# Interface mutations in an antibody Fv against an Amphi-Trp domain protein

The target is an Amphi-Trp domain-containing protein, possibly represented here by a single domain. Its site consists of a highly charged helix with neighbouring strands and loops.

Target sequence: MAERRDRDVERVYSTQEFVAKLRRLADALESGDRFEIQVAGERIYVPARAEFNVEHEREGDEEELEFQLKWKNG

The binder is an antibody Fv, made of heavy-chain (HC) and light-chain (LC) variable domains.

Starting design: VH: EVQLQESGPSLVKPSQTLSLTCSVTGDSITRGEWSWIRKFPGNKLEYMGYISSDGSTFYHPSLKSRISITRDTSKNQHYLQLSSVTTEDTATYYCANLYRGYWGEGTLVTVSA VL: DIVLTQSPATLSVTPGDSVSLSCRASQSIEIDLHWYQQKSHESPRLLIKYATTLASGIPSRFSGSGSGTDFTLSINSVETEDFGMYFCQQLHNVLFTFGGGTKLEIK

The two are predicted to dock like this:
Amino acid sequence: MAERRDRDVERVYSTQEFVAKLRRLADALESGDRFEIQVAGERIYVPARAEFNVEHEREGDEEELEFQLKWKNG
Amino acid sequence: EVQLQESGPSLVKPSQTLSLTCSVTGDSITRGEWSWIRKFPGNKLEYMGYISSDGSTFYHPSLKSRISITRDTSKNQHYLQLSSVTTEDTATYYCANLYRGYWGEGTLVTVSA
Amino acid sequence: DIVLTQSPATLSVTPGDSVSLSCRASQSIEIDLHWYQQKSHESPRLLIKYATTLASGIPSRFSGSGSGTDFTLSINSVETEDFGMYFCQQLHNVLFTFGGGTKLEIK
Repeated sequence: MAERRDRDVERVYSTQEFVAKLRRLADALESGDRFEIQVAGERIYVPARAEFNVEHEREGDEEELEFQLKWKNG
Repeated sequence: EVQLQESGPSLVKPSQTLSLTCSVTGDSITRGEWSWIRKFPGNKLEYMGYISSDGSTFYHPSLKSRISITRDTSKNQHYLQLSSVTTEDTATYYCANLYRGYWGEGTLVTVSA
Repeated sequence: DIVLTQSPATLSVTPGDSVSLSCRASQSIEIDLHWYQQKSHESPRLLIKYATTLASGIPSRFSGSGSGTDFTLSINSVETEDFGMYFCQQLHNVLFTFGGGTKLEIK
């Protein structure tokens, strides 16, 4: 049974902005802190309990690589 | 407690290379990113560049032809070299980790004949 | 470059007053802003990270607000130890930039 999605948004970043986001994430993971980011106007706190995966999808001429952080709220 | 301390000559002659050392205690420089920043007379701060956990570097485009950032992980130190200095390079130089907000106290470097 | 403009340049207050310091960005930086305090001959001290999150060990009289282009640092009931320089730093991209600072001084 899939959870109902209340929000499904994405934000496009320049290379310099995206690199800054990735380095901030890496720093938070190394220190064990929660990761803080704003996506489409909403502040998101990624807790230290989050699980990580990398997903590769290929369909026709299109490919997608996703770095995912997933967690459940209580 | 993480502490950063800059050291090096306080006076450098024009056309020479400015060389500074950042000594880090309380954390390993093999983790995170370690930056150099300078504050000019008049209090303007300028980001210069960093060395990251794997030893790769990034330099601000305005300094790229003159700057080198290196490290010695056995001493837990990283280094700034800025070549061909002029009096316009007179500033207080800081080392920092800008994501975690750790800064040294800074060291004034005067470029003068 | 992302330009950060701080105002006022100098703020003279009496201990016990409450104050607000402004940092404006030349483009949206979302929440990607740190606030620092720096006293003479000392290292800058991180007060607020990511616009609103109080840094470890910082008194609760400090708070941050804002997102996008307009950011505010608030000090509720200024204490004598709070006098010094305050500046903002953006980390929206890897070309980090800093505000010009606000000097908080005793009236």

All structures and binding effects described here come from computation, and none has been measured experimentally. Binder residues are marked HC or LC, and unmarked residues belong to the target. Numbering runs sequentially along each chain rather than by an antibody scheme. Each step mutates the incumbent, the best design so far, and is compared with it.

## 1. LC positions 32 and 51

With glutamate in place of both LC Asp32 and LC Ala51, the design is predicted to bind better and becomes the incumbent. LC Glu32 keeps the salt bridges to Lys21 and Arg24, and its longer side chain also rests against Arg24. LC Glu51 forms a salt bridge with Arg43, which alanine hardly reached. Both plausibly suit this basic patch, though their contributions cannot be separated.

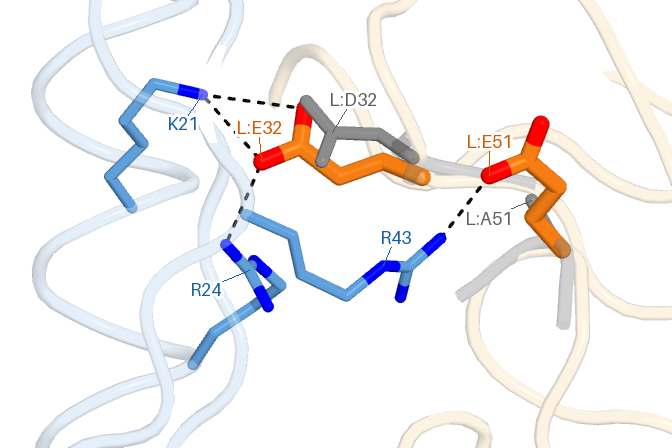
Glutamates at LC 32 and 51 near Lys21, Arg24 and Arg43, with old side chains gray, new ones orange and target residues blue. Only one of the repeated predictions is pictured each time, with dashes for its possible hydrogen bonds; a bond that most other predictions lack is treated as absent in the text.

## 2. HC position 32 and LC position 92

Proline in place of HC Gly32, with phenylalanine in place of LC His92, is disfavored by the calculation. Proline, which has no amide hydrogen, loses glycine's backbone hydrogen bond to Glu30. Phenylalanine lies against Tyr13 and Glu17 but cannot keep histidine's hydrogen bond to Glu17. Either loss could matter.

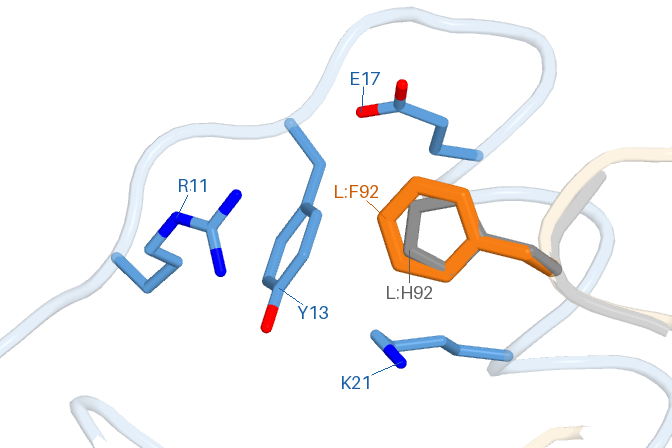
Phenylalanine in place of LC His92, near Tyr13 and Glu17.

## 3. LC positions 30 and 50

Serine in place of LC Glu30 and leucine in place of LC Tyr50 give a far poorer predicted binder. The variant cannot be placed reliably on the target. In the incumbent, the glutamate pairs with Arg11 and Lys21 and hydrogen-bonds to Tyr13, while the tyrosine lies against Arg24 and Glu36. The smaller, neutral replacements probably cannot fill these roles.

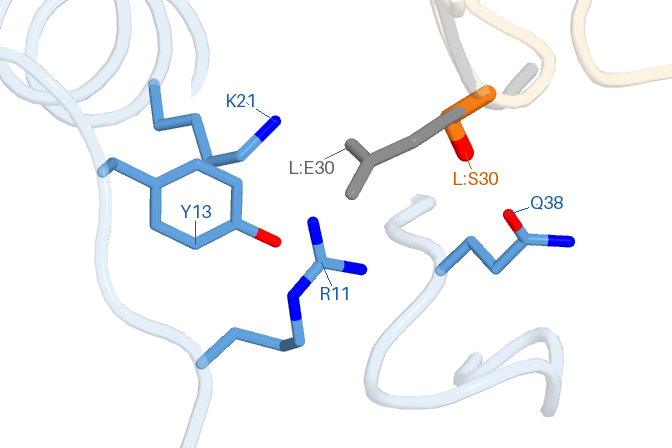
Serine in place of LC Glu30, overlaid on the incumbent's pose near Arg11, Tyr13 and Lys21.

## 4. LC position 31

With phenylalanine in place of LC Ile31, the Fv is predicted to bind more weakly. The ring keeps isoleucine's contacts with Glu36, Ile37, Gln38 and Arg43, and adds Arg24. However, LC Glu30 loses its hold on Tyr13, and LC Tyr50 its packing against Glu36, suggesting that the extra bulk disturbs its neighbours.

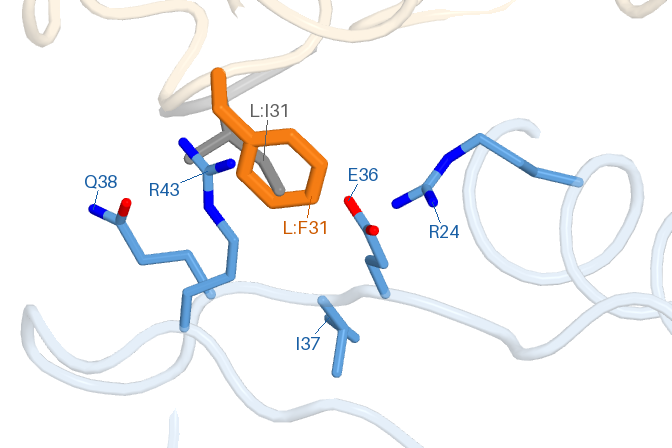
Phenylalanine in place of LC Ile31, near Arg24, Ile37 and Gln38.

## 5. LC positions 53 and 93

Histidine in place of LC Thr53 and glutamine in place of LC Asn93 make binding less likely, by the model. Histidine preserves threonine's hydrogen bond and packing with Glu36, but glutamine only grazes Gln16 and Glu17, where asparagine sat closely. LC Tyr50 and LC Leu95 also lose packing, which may outweigh a new salt bridge from HC Arg100 to Glu30.

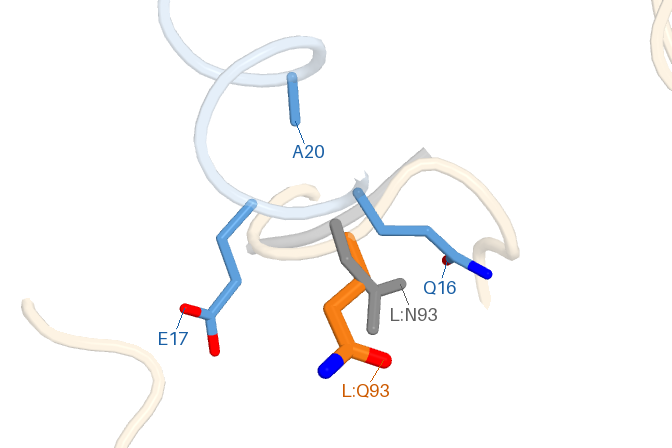
Glutamine in place of LC Asn93, near Gln16, Glu17 and Ala20.

## 6. LC position 93

Phenylalanine in place of LC Asn93 is favored by the calculation and carried forward. Like asparagine, it lies against Gln16 and Glu17, while LC Leu95 loses its contact with Gln16. The ring may cover this part of the helix better, but the contacts alone do not explain the gain.

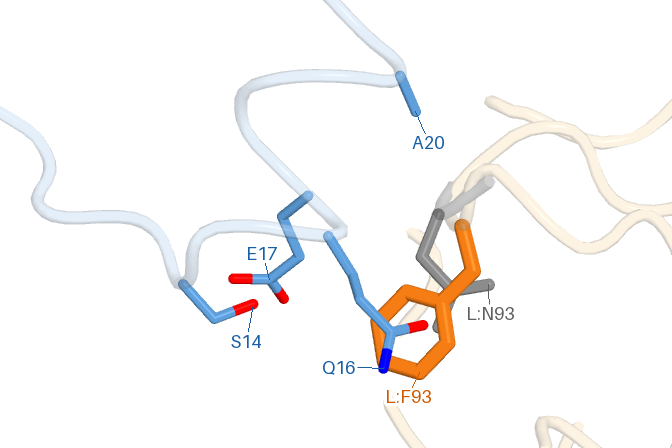
Phenylalanine in place of LC Asn93, near Gln16 and Glu17.

## 7. HC position 100 and LC position 31

With leucine in place of HC Arg100 and glutamine in place of LC Ile31, the design is predicted to bind much worse. No dependable model of the complex emerges. Leucine cannot reproduce arginine's salt bridge to Asp27, and polar glutamine may fit poorly where isoleucine lay against the strands.

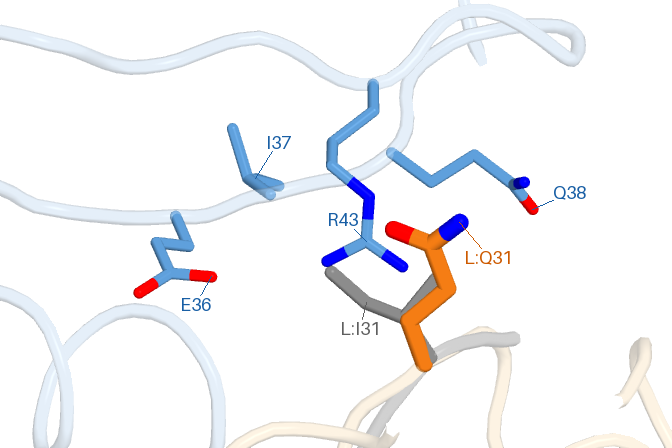
Glutamine in place of LC Ile31, overlaid on the incumbent's pose near Ile37, Gln38 and Arg43.

## 8. HC position 99 and LC position 50

Histidine in place of HC Tyr99, with arginine in place of LC Tyr50, is strongly disfavored by the calculation. The binding geometry is too uncertain to assign new contacts. Both tyrosines rest against Arg24 in the incumbent, and HC Tyr99 also hydrogen-bonds to Arg23. Histidine offers less surface, and arginine could be repelled by Arg24 and Arg43.

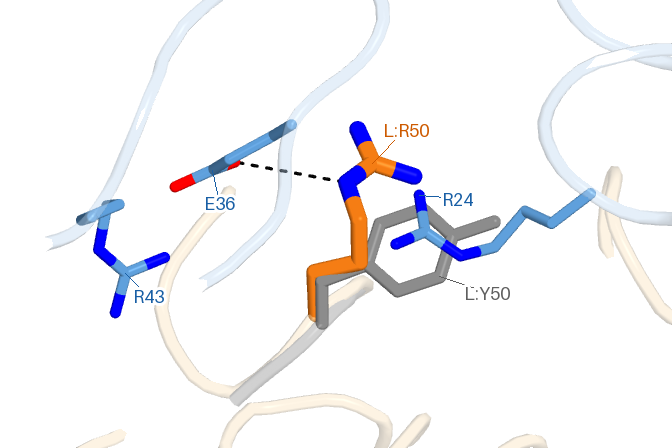
Arginine in place of LC Tyr50, with Arg24, Glu36 and Arg43.

## 9. HC position 100

Tyrosine in place of HC Arg100 makes the Fv far less likely to bind, by the model. This mutation alone leaves the complex without a trustworthy arrangement. Tyrosine cannot form arginine's salt bridge to Asp27, so positive charge appears important here, consistent with step 7.

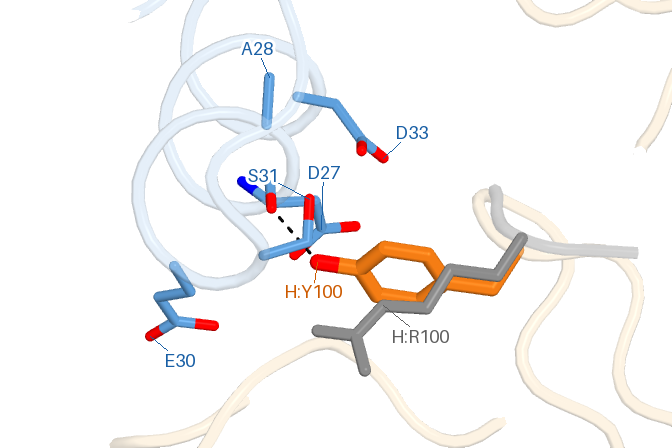
Tyrosine in place of HC Arg100, with Asp27, Glu30 and Asp33.

## 10. HC position 31 and LC position 91

Tryptophan in place of HC Arg31 and tyrosine in place of LC Leu91 yield a poorer predicted binder. The original residues scarcely meet the target, whereas tryptophan settles against Glu30 and tyrosine against Arg24. Meanwhile, HC Ser53 loses its hydrogen bond to Glu30, HC Tyr99 its packing against Asp27, and LC Tyr50 its packing against Arg24. The new rings seem to displace useful contacts.

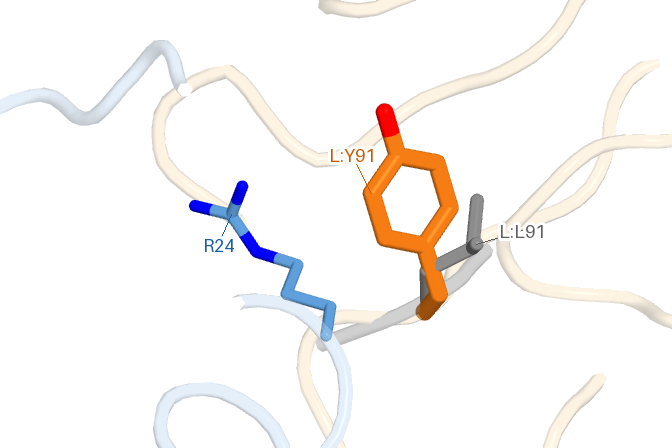
Tyrosine in place of LC Leu91, beside Arg24.

## 11. HC position 97 and LC position 94

With arginine in place of HC Asn97 and leucine in place of LC Val94, the design is predicted to bind more tightly, and both mutations are kept. Asparagine had no lasting contact, but arginine forms a salt bridge with Asp27 and a hydrogen bond with Ser31. Leucine extends valine's contact with Val19 to Ala20 and Arg23, and HC Arg100 gains a salt bridge to Asp33. Charge pairing and fuller packing may both contribute.

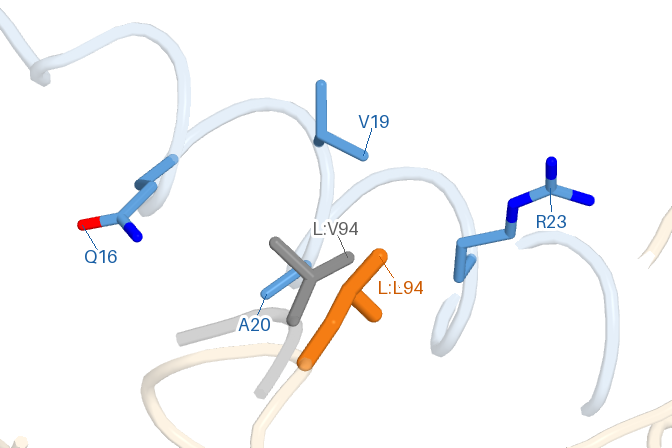
Leucine in place of LC Val94, near Val19, Ala20 and Arg23.

## 12. HC position 53 and LC position 94

Aspartate in place of HC Ser53 and valine in place of LC Leu94 produce a much poorer predicted binder. Serine's hydrogen bond to Glu30 gives way to a probably repulsive meeting of acids. Valine touches Gln16 but no longer reaches Arg23. The links from HC Arg97 to Ser31 and from HC Arg100 to Asp33 also disappear.

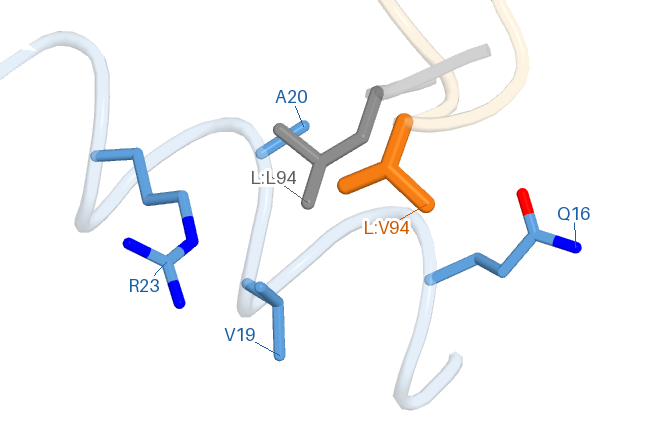
Valine in place of LC Leu94, with Gln16, Val19, Ala20 and Arg23.

## 13. HC positions 56 and 99

With leucine in place of HC Ser56 and serine in place of HC Tyr99, the Fv is predicted to bind far more weakly. HC position 56 only brushes Arg23 either way. HC Ser99 hydrogen-bonds to Asp27 but gives up the ring's packing across Arg23, Arg24 and Asp27. That loss is the likelier cause, although it is not tested alone.

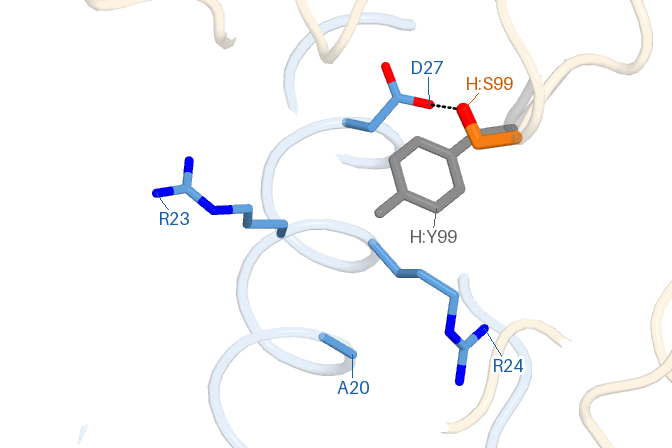
Serine in place of HC Tyr99, with Arg23, Arg24 and Asp27.

## 14. HC position 97 and LC position 52

The calculation, given asparagine in place of HC Arg97 and aspartate in place of LC Thr52, disfavors the pair. Aspartate trades threonine's hydrogen bond to Arg43 for a salt bridge and bonds to Tyr45, but sits near the like-charged Glu36. Asparagine loses arginine's bonds to Asp27 and Ser31. These costs apparently exceed the gains.

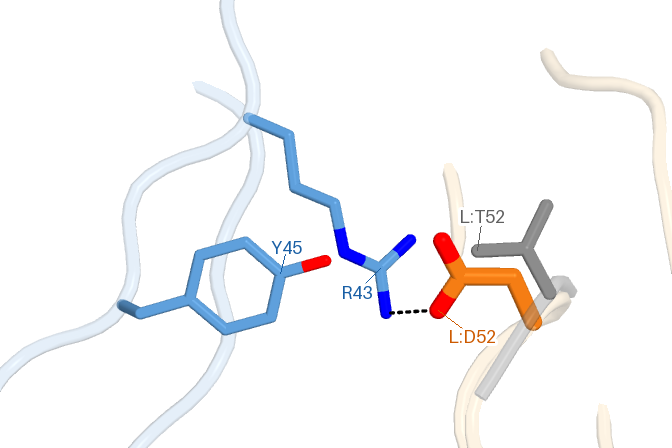
Aspartate in place of LC Thr52, near Arg43 and Tyr45.

## 15. LC position 30

With aspartate in place of LC Glu30, the design is predicted to bind much worse. The shorter acid retains Arg11 and Gln38 but loses the salt bridge to Lys21 and its contacts with Tyr13. LC Glu32 and LC Leu94 also lose packing. Since the charge is unchanged, reach appears to be what matters.

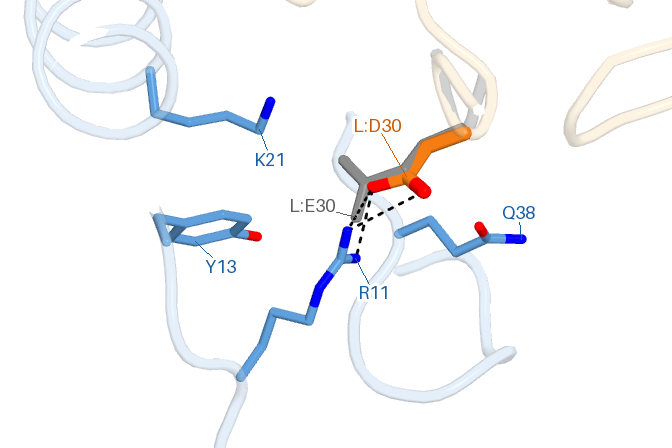
Aspartate in place of LC Glu30, with Arg11, Tyr13, Lys21 and Gln38.

## 16. HC positions 52 and 97

Glutamine in place of HC Ser52 and lysine in place of HC Arg97 leave the Fv less likely to bind, by the model. Glutamine gains a hydrogen bond to Arg23, which serine only skimmed. Lysine, although positive, keeps neither of arginine's bonds to Asp27 and Ser31, and HC Ser53 loses its bond to Glu30. Arginine's longer, forked side chain may fit this spot better.

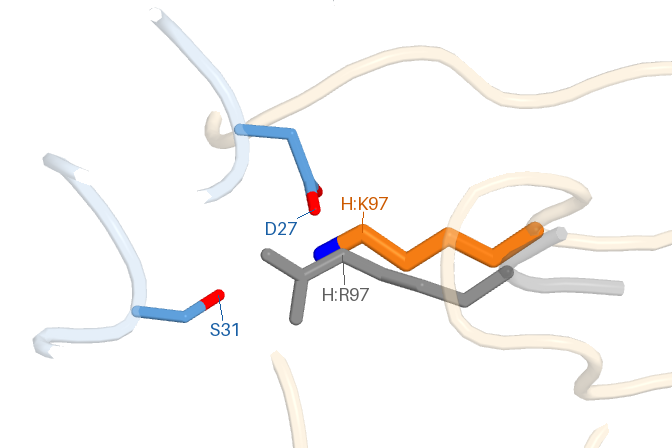
Lysine in place of HC Arg97, with Asp27 and Ser31.

## 17. HC position 33 and LC position 92

Leucine in place of HC Glu33 and tyrosine in place of LC His92 give a better predicted binder, which becomes the incumbent. HC position 33 exchanges its salt bridge to Arg23 for a backbone hydrogen bond to Asp27. Tyrosine retains histidine's packing and hydrogen bond with Glu17. Elsewhere, HC Arg31 settles against Glu30 and LC Leu94 leaves Val19. Removing an acid near Asp27 may help, as may the larger ring.

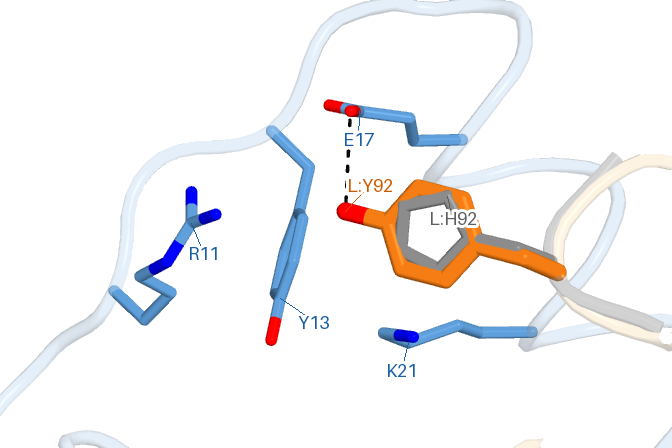
Tyrosine in place of LC His92, near Tyr13, Glu17 and Lys21.

## 18. HC position 32

Aspartate in place of HC Gly32 is disfavored by the calculation. The backbone hydrogen bond to Glu30 survives, but the new carboxylate lies close to both Asp27 and Glu30. Repulsion probably explains why HC Leu33 and HC Arg97 lose their bonds to Asp27.

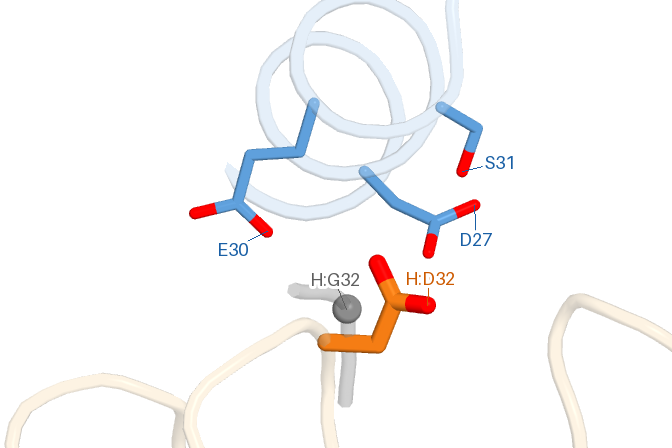
Aspartate in place of HC Gly32, near Asp27 and Glu30.

## Final design

The best design is the incumbent from step 17. It is predicted to bind far better than the starting Fv, with moderate confidence in the modelled interface. Its new residues are HC Leu33, HC Arg97, LC Glu32, LC Glu51, LC Tyr92, LC Phe93 and LC Leu94.

Final sequence: VH: EVQLQESGPSLVKPSQTLSLTCSVTGDSITRGLWSWIRKFPGNKLEYMGYISSDGSTFYHPSLKSRISITRDTSKNQHYLQLSSVTTEDTATYYCARLYRGYWGEGTLVTVSA VL: DIVLTQSPATLSVTPGDSVSLSCRASQSIEIELHWYQQKSHESPRLLIKYETTLASGIPSRFSGSGSGTDFTLSINSVETEDFGMYFCQQLYFLLFTFGGGTKLEIK

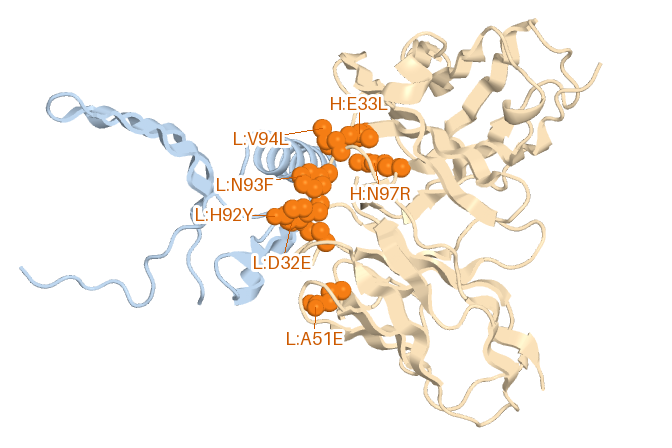
The final complex, with the target pale blue, the binder pale orange and side chains that differ from the start as orange spheres.

## What the target wants from a binder

The predictions favor matching each charged patch with its opposite. Glutamates at LC 30, 32 and 51 suit the basic region of Arg11, Lys21, Arg24 and Arg43, with glutamate's full length needed at LC 30. Around the acidic Asp27, Glu30 and Asp33, the preference is for arginines at HC 97 and 100, alongside small, neutral HC Gly32 and HC Ser53.

For packing, the calculation favors tyrosines at HC 99 and LC 50 around Arg24, isoleucine at LC 31 on the strands, and phenylalanine at LC 93 with leucine at LC 94 on the helix. A hydrogen-bonding ring at LC 92 and leucine at HC 33 are favored together. Many of these preferences rest on paired mutations and remain tentative.

The predictions argue against adding acids near Asp27 or Glu30, shortening side chains that reach several partners, and introducing bulky rings that gain contacts at their neighbours' expense.